Substitutions in a minibinder against a guanosine-3',5'-bis(diphosphate) 3'-pyrophosphohydrolase

The target is a guanosine-3',5'-bis(diphosphate) 3'-pyrophosphohydrolase from Bacteroidota, or possibly one domain of it.

Target sequence: MWSIEVLQEAWYMASKLHAGQKYGGKNEGEELEYISHIGSVAFEILGAGLHDPDMDIDFAVKCAVLHDTIEDTELSYDDIMSTFGPRVADGVKALTKDESLSDKRAMMVDSLTRIKRQPKEVAMVKMADRICNLYSPPFYWDSEKRSAYREEATLILNSLESASGYLSNRLRRKIKDYKV

Starting minibinder: SRAQKIALQFSPLFRFIAQLDLSEFSDQFFDTLLEFLEDLKRVLRGEGDPESRELVKQAEAIEERVRRR

In silico complex, binder last:
């Protein structure tokens, strides 16, 4: 079904490309390398794979590992296409916001529309990513930012919930418990 | 069986997990990993096939490493 060597290659690339980028921060000074976030997203996807016999786990994990590489690194669509093929490249591109759009909500609605045109695994990656991002608010956010983030997560849930009962239930719980 | 299929499908992942340097990851990552391992064990528990039993043992070994970090 899936190849551990391909996962190792994707992981190595993501680790190098995101090197020096930080993630987390429940408390000041607790930020860690971005690869830690990517690992969390990957294991949320693997958990969903235990409960969805129709899921292409290999495809989903590749998209999860690479999901921010176009947005946050020098890696291009063509780079992903060359190494991982068109399904993965198209999936990661759909997960990448179009920053030419006028505001954050327009960017999110556009991305969600494109995600819905992809195989369900891409929507699953988006939900898994948001589940991870709702673990705790960054220590430097005020209540207004936390509230807006929870509202955006609700938009994601409402748009994508049909892709996975497992992940939509987890996302719903994280939204409910998110401290604002 | 479904459990045996899952055990065979996920077995290669454990070589990858075994190679991770656990000192470099967040509590959030470990919470997610532990939830996955517990869920995997729940799916495989009670099965008599050697693949399921071996993977449960490997999951328990990883859980021990995480708890001792």

All structures here are predicted, and every change in binding is a computational model's judgment of them, not a measurement.

The first step is Leu33Tyr, in the binder's second helix, and the calculation is indifferent to it. Leucine rests against the target's Phe43, and tyrosine does the same, its larger ring and hydroxyl finding no new partner. Elsewhere, binder Phe10 trades target Ile57 for Trp2, and binder Glu24 gains a salt bridge to target Lys22 while nearing the like-charged Glu33. The starting sequence remains the working design.

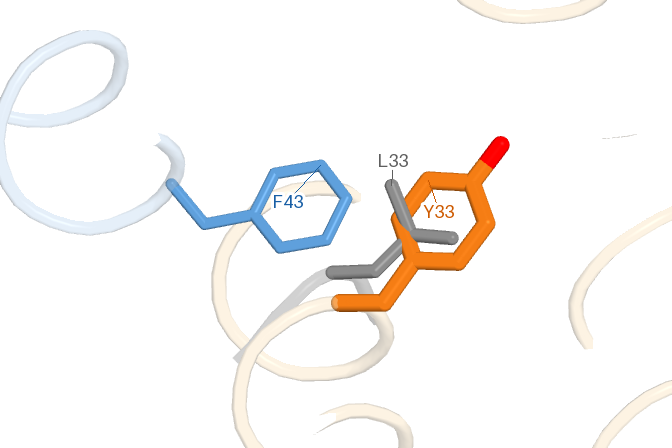
Leu33Tyr beside target Phe43, with the old side chain in gray, the new one in orange and target residues in blue. Each close-up shows one of several predicted models, with close polar atoms joined by dashes; the discussion ignores those that don't recur across predictions.

Asp31Asn, also in the second helix, is neither favored nor disfavored. The aspartate forms a hydrogen bond with Tyr135 in a target loop, whereas the uncharged asparagine only grazes that residue. This suggests that the bond contributes little. Asp31 stays.

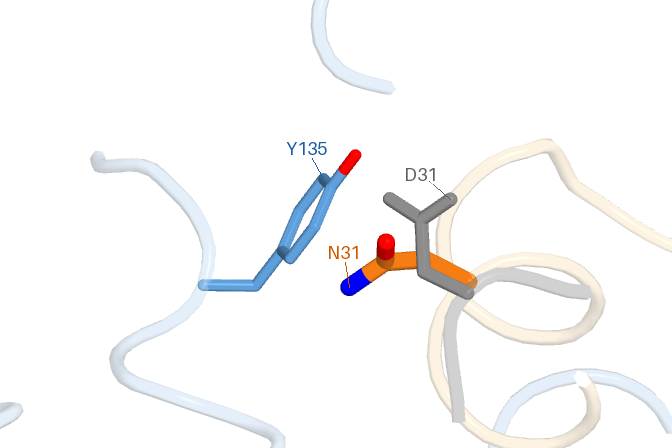
Asp31Asn next to target Tyr135.

Next comes Phe29Asn, which the calculation strongly disfavors. The phenylalanine, in the second helix, lies over Gly39 and Phe43 of the target, where glycine's lack of a side chain leaves room for a ring. Asparagine gives up these contacts for hydrogen bonds to the target's Ser40 and the backbone of Ser36. Nearby packing changes too: binder Ile17 loses Phe43, and binder Phe25 leaves Ile35 and Ser36 for Phe43. The new hydrogen bonds apparently cannot replace a ring that fills this space and supports its neighbors, so Phe29 is retained.

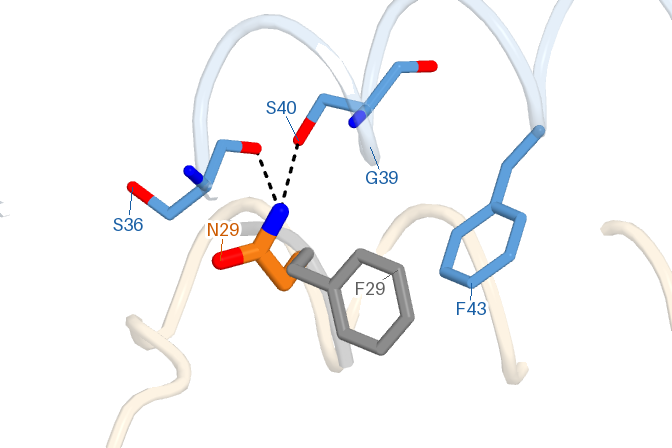
Phe29Asn among target Ser36, Gly39, Ser40 and Phe43.

Asp39Glu, farther along the second helix, is favored by the calculation. Aspartate touches the target's Leu50 and His51 and forms a hydrogen bond with the histidine. Glutamate keeps all of this and also reaches target Tyr166, so the likely benefit is extra reach with the same charge. Binder Ser26 loses its side-chain hydrogen bond to target Ser36, and binder Phe10 exchanges Ile57 for Trp2, a shift that also accompanied the neutral Leu33Tyr. Glu39 enters the working design.

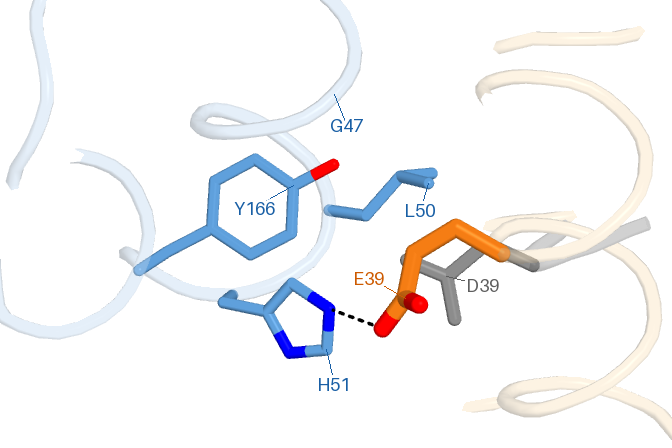
Asp39Glu with target Gly47, Leu50, His51 and Tyr166.

In the first helix, the calculation favors Phe10Tyr. The phenylalanine nestles against Trp2, Leu46 and Leu50 of the target. Tyrosine preserves that packing and adds hydrogen bonding to the backbone at Leu46 and Leu50. The gain probably comes from the hydroxyl, which the rigid ring can hold against the target's main chain without sacrificing nonpolar contact. The working design now carries Phe10Tyr + Asp39Glu.

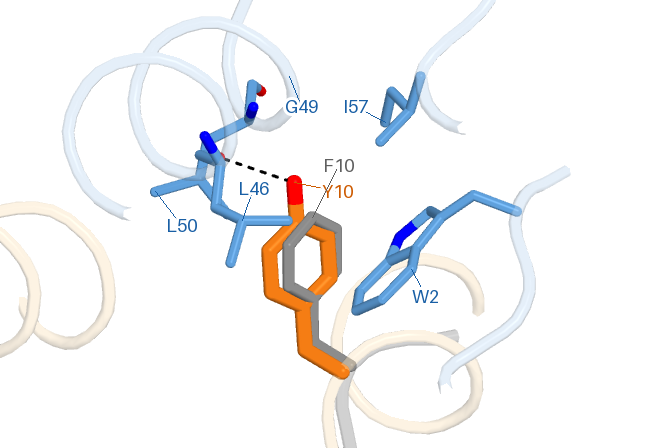
Phe10Tyr with target Trp2, Leu46, Gly49, Leu50 and Ile57.

Ser26Thr, in the loop between the binder's first and second helices, leaves the prediction essentially unchanged. Serine touches target Leu32 and uses its own backbone to bond with target Ser36. Threonine does both and restores a side-chain hydrogen bond to Ser36. That bond may be worth little because water can satisfy the same hydroxyls. The working design keeps serine.

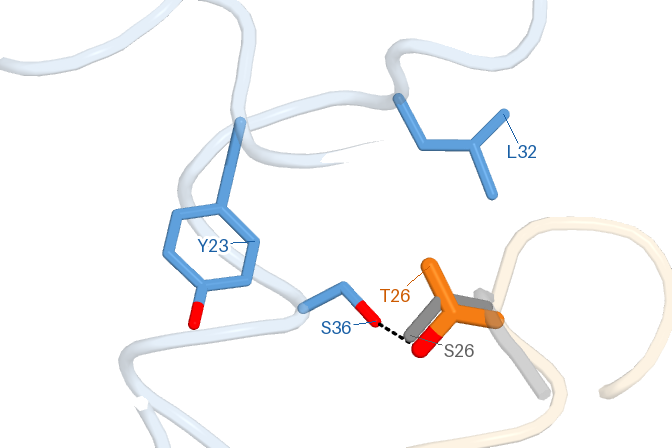
Ser26Thr near target Tyr23, Leu32 and Ser36.

The following step, Tyr10Gln, is disfavored. Glutamine can form hydrogen bonds in principle, but here it makes none of tyrosine's bonds to the target backbone. It also loses the packing against Trp2 and Leu46 and merely brushes Leu50. A new contact between binder Gln9 and target Met1 does not make up the difference. A flexible polar side chain seems a poor stand-in for the ring, and Tyr10 stays.

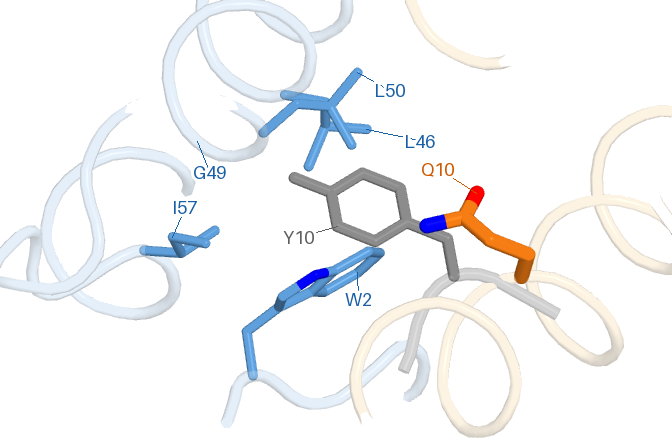
Tyr10Gln with target Trp2, Leu46, Gly49, Leu50 and Ile57.

Tyr10Leu is disfavored by the calculation as well. Where tyrosine both packs and bonds, the shorter leucine holds no lasting contact with the target. Other parts of the first helix are affected: binder Pro12 loses target Ile4, binder Leu13 loses Leu46, and binder Arg2 moves its hydrogen bonding from the backbone of Leu50 to that of Asp52, Pro53 and Met55. Hydrophobicity alone appears insufficient, and the tyrosine may help seat this end of the helix. The substitution is dropped.

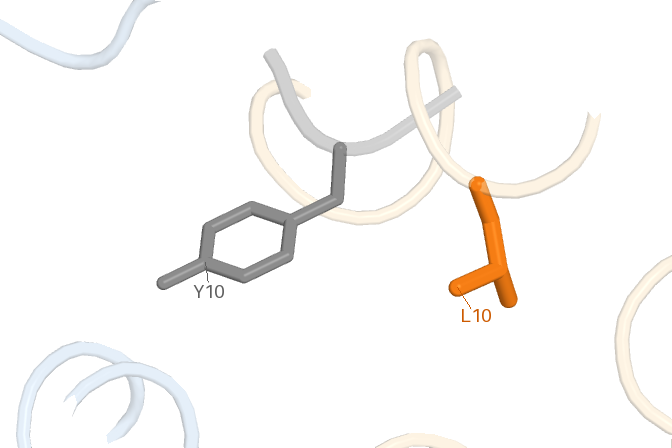
Tyr10Leu, with the old binder superimposed on the new pose and no target residue near enough to be drawn.

With Phe29Tyr, the calculation disfavors the new residue. In the working design, Phe29 contacts the target's Trp11 as well as Gly39 and Phe43. Tyrosine keeps Gly39 and Phe43 but touches Ser36 in place of Trp11, and it gains no hydrogen bond to the target. The hydroxyl may displace the ring or be partly buried without a partner. The same chemical change that helps at position 10 thus hurts here, and Phe29 remains.

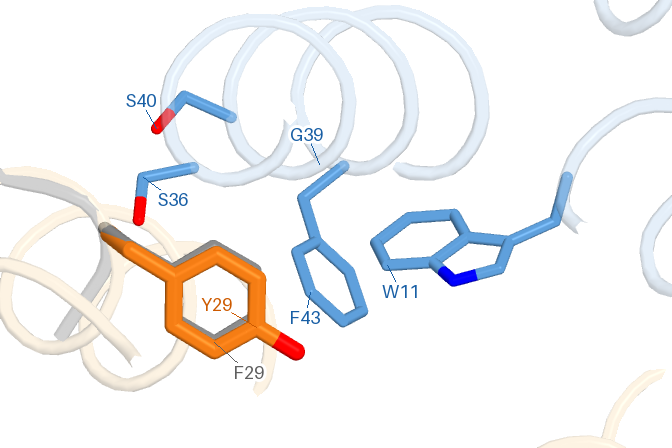
Phe29Tyr among target Trp11, Ser36, Gly39, Ser40 and Phe43.

Leu13Asn, in the first helix, is disfavored. Leucine spans a nonpolar patch made of the target's Trp2, Ile4, Phe43 and Leu46. Asparagine still touches Trp2 and Ile4 but loses Phe43 and Leu46, with no hydrogen bond in return. Binder Leu20 also loses target Trp11, although Tyr10 picks up Ile57. The likely cost is poorer coverage of an oily surface that offers an amide little. Leucine is kept.

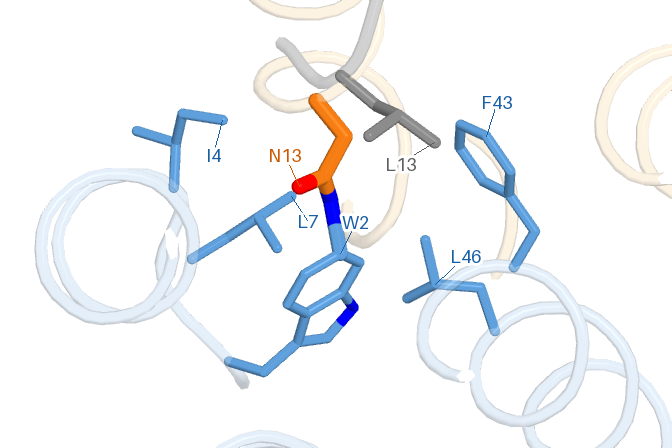
Leu13Asn with target Trp2, Ile4, Leu7, Phe43 and Leu46.

At the start of the second helix, Gln28Asn makes no appreciable difference to the calculation. Both amides form a hydrogen bond to the backbone of target Cys132 and lie against Tyr135. The site seems to accommodate either length, and the working design continues with glutamine.

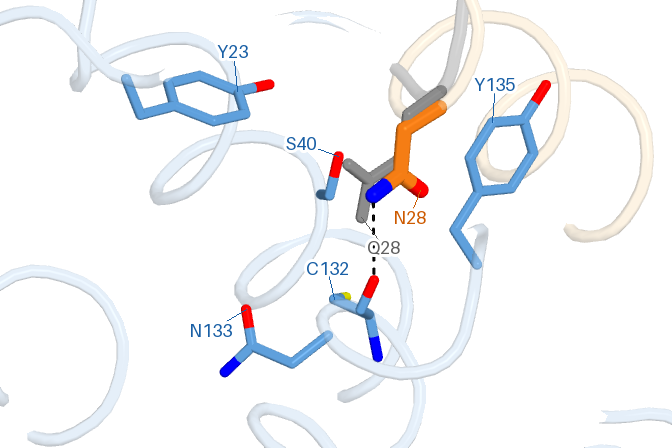
Gln28Asn with target Tyr23, Ser40, Cys132, Asn133 and Tyr135.

Asp31Thr comes out about level with the working design. Aspartate both touches target Tyr135 and bonds to it, while threonine keeps only the touch. Together with Asp31Asn, this suggests that neither the charge nor the hydrogen bond matters much at this position. Asp31 is left in place.

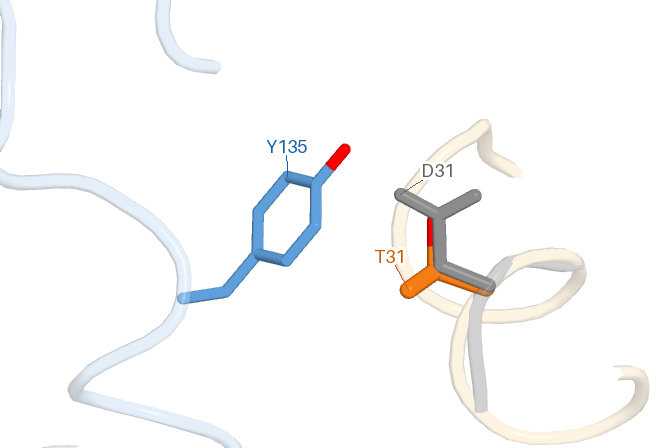
Asp31Thr next to target Tyr135.

The calculation disfavors the next substitution, Tyr10Met. Methionine is long and nonpolar, yet it makes only glancing contact with target Trp2 and loses both the packing and the backbone hydrogen bonds at Leu46 and Leu50. Binder Gln9 gains a hydrogen bond to Trp2, which is not enough to compensate. As with glutamine and leucine, the missing flat ring and its hydroxyl are the probable cause. Tyrosine stays.

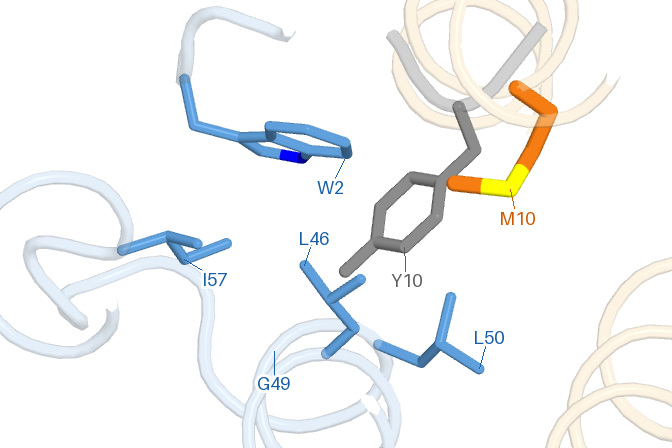
Tyr10Met with target Trp2, Leu46, Gly49, Leu50 and Ile57.

Glu24His, in the binder's loop, is neutral in the calculation. Glutamate only skims target Ser36, and histidine is similarly loose against Ser36 and Glu33. Elsewhere, binder Gln9 gains target Met1 and binder Phe29 loses Trp11. Position 24 appears too peripheral for its charge to matter much. The loss of Trp11 without a penalty also hints that this contact alone does not explain the Phe29Tyr result. Glu24 is retained.

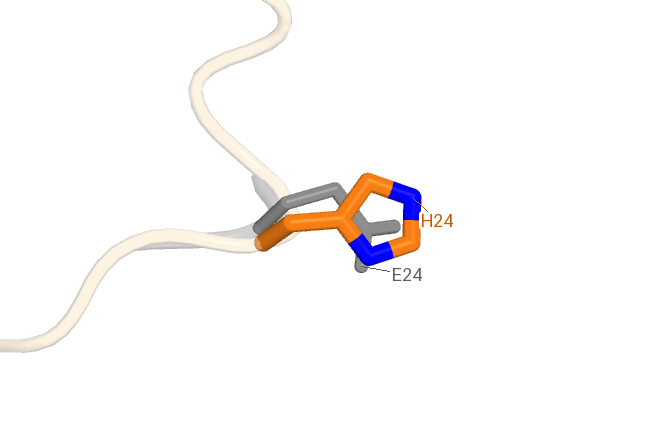
Glu24His, with no target residue close enough to be drawn.

For Gln28Met, the calculation shows no clear preference. Glutamine's hydrogen bond to the backbone of target Cys132 disappears, while methionine settles against His37, Cys132 and Tyr135. Broader packing plausibly offsets the lost bond, so this site seems to accept polar and nonpolar side chains alike. Gln28 stays.

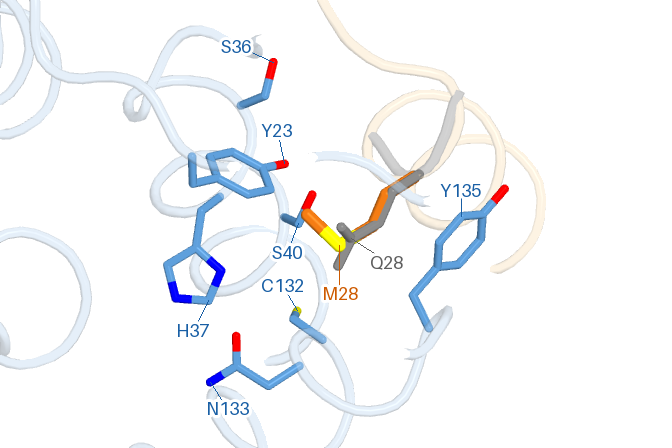
Gln28Met with target Tyr23, Ser36, His37, Ser40, Cys132, Asn133 and Tyr135.

Glu35Asp, in the second helix, is neither favored nor disfavored by the calculation. Glutamate forms a salt bridge with target Arg170 but sits near the like-charged Glu44. The shorter aspartate keeps the bridge, lies against Arg170 and is no longer close to Glu44. Relief of that repulsion might be expected to help, and the contacts do not explain why it does not. The working design keeps Glu35.

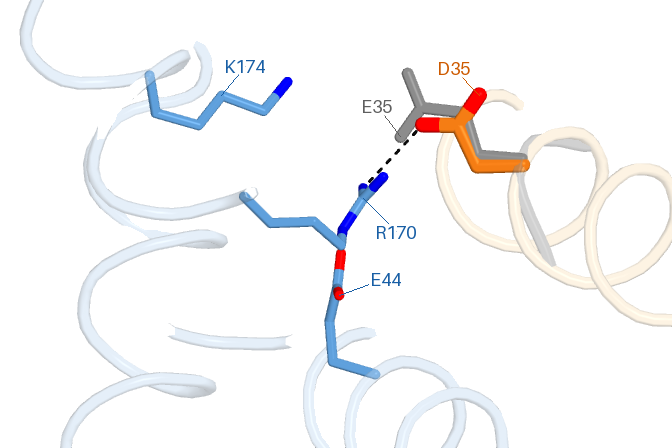
Glu35Asp with target Glu44, Arg170 and Lys174.

Arg2Tyr, near the binder's amino terminus, leaves the predicted binding about where it was. Arginine bonds to the backbone of target Leu50 and touches Pro53. Tyrosine keeps the bond and leans on Leu50 instead, and binder Ile6 also comes into contact with Leu50. One contact seems to have been traded for a comparable one, with no evident need for the positive charge. The substitution is not carried forward.

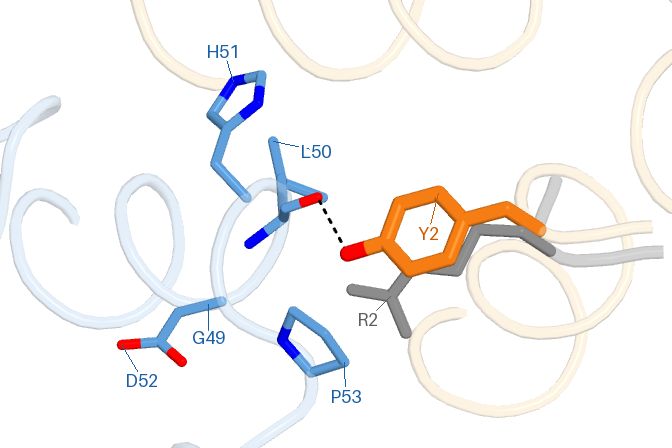
Arg2Tyr with target Gly49, Leu50, His51, Asp52 and Pro53.

The best design overall is Phe10Tyr + Asp39Glu. It is favored over the starting sequence, and its interface is predicted with confidence.

Final minibinder: SRAQKIALQYSPLFRFIAQLDLSEFSDQFFDTLLEFLEELKRVLRGEGDPESRELVKQAEAIEERVRRR

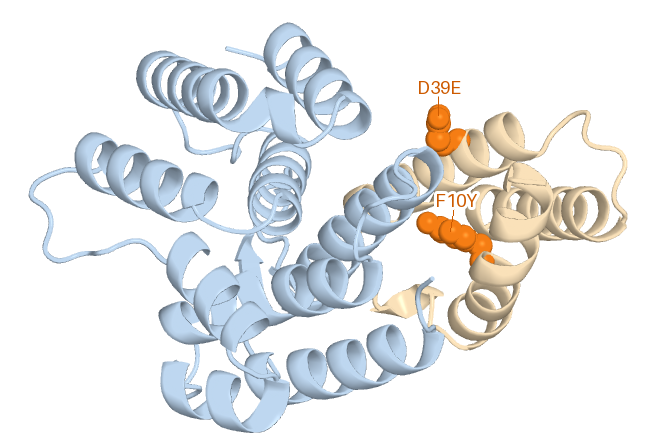
The whole final complex, with the target in pale blue, the binder in pale orange and the substituted side chains Tyr10 and Glu39 as orange spheres.

Against this target, the predictions favor a binder that covers the nonpolar surface running from Trp2, Ile4 and Trp11 across Gly39 and Phe43 to Leu46 and Leu50. Among the positions tested, binder residues 10, 13 and 29 carry that interface. Position 10 prefers an aromatic ring, best of all tyrosine, whose hydroxyl can reach the target backbone. Position 13 prefers nonpolar leucine to asparagine, and position 29 prefers the plain ring of phenylalanine. At position 39, glutamate is favored over aspartate, probably because it reaches target Tyr166 while still bonding to His51. Binder Pro12, Phe16, Ile17, Leu20, Phe25, Thr32, Phe36 and Leu40 also lie against the target, but they were not varied, so their individual importance is untested.

The predictions argue against glutamine, leucine or methionine at position 10, asparagine at 13, and tyrosine or especially asparagine at 29. Binder positions 2, 24, 26, 28, 31, 33 and 35 tolerate the substitutions tried but gain nothing clear from them. In these models, a new hydrogen bond is no guarantee of improvement, and the favored substitutions are those that add a contact while preserving the residue's existing packing.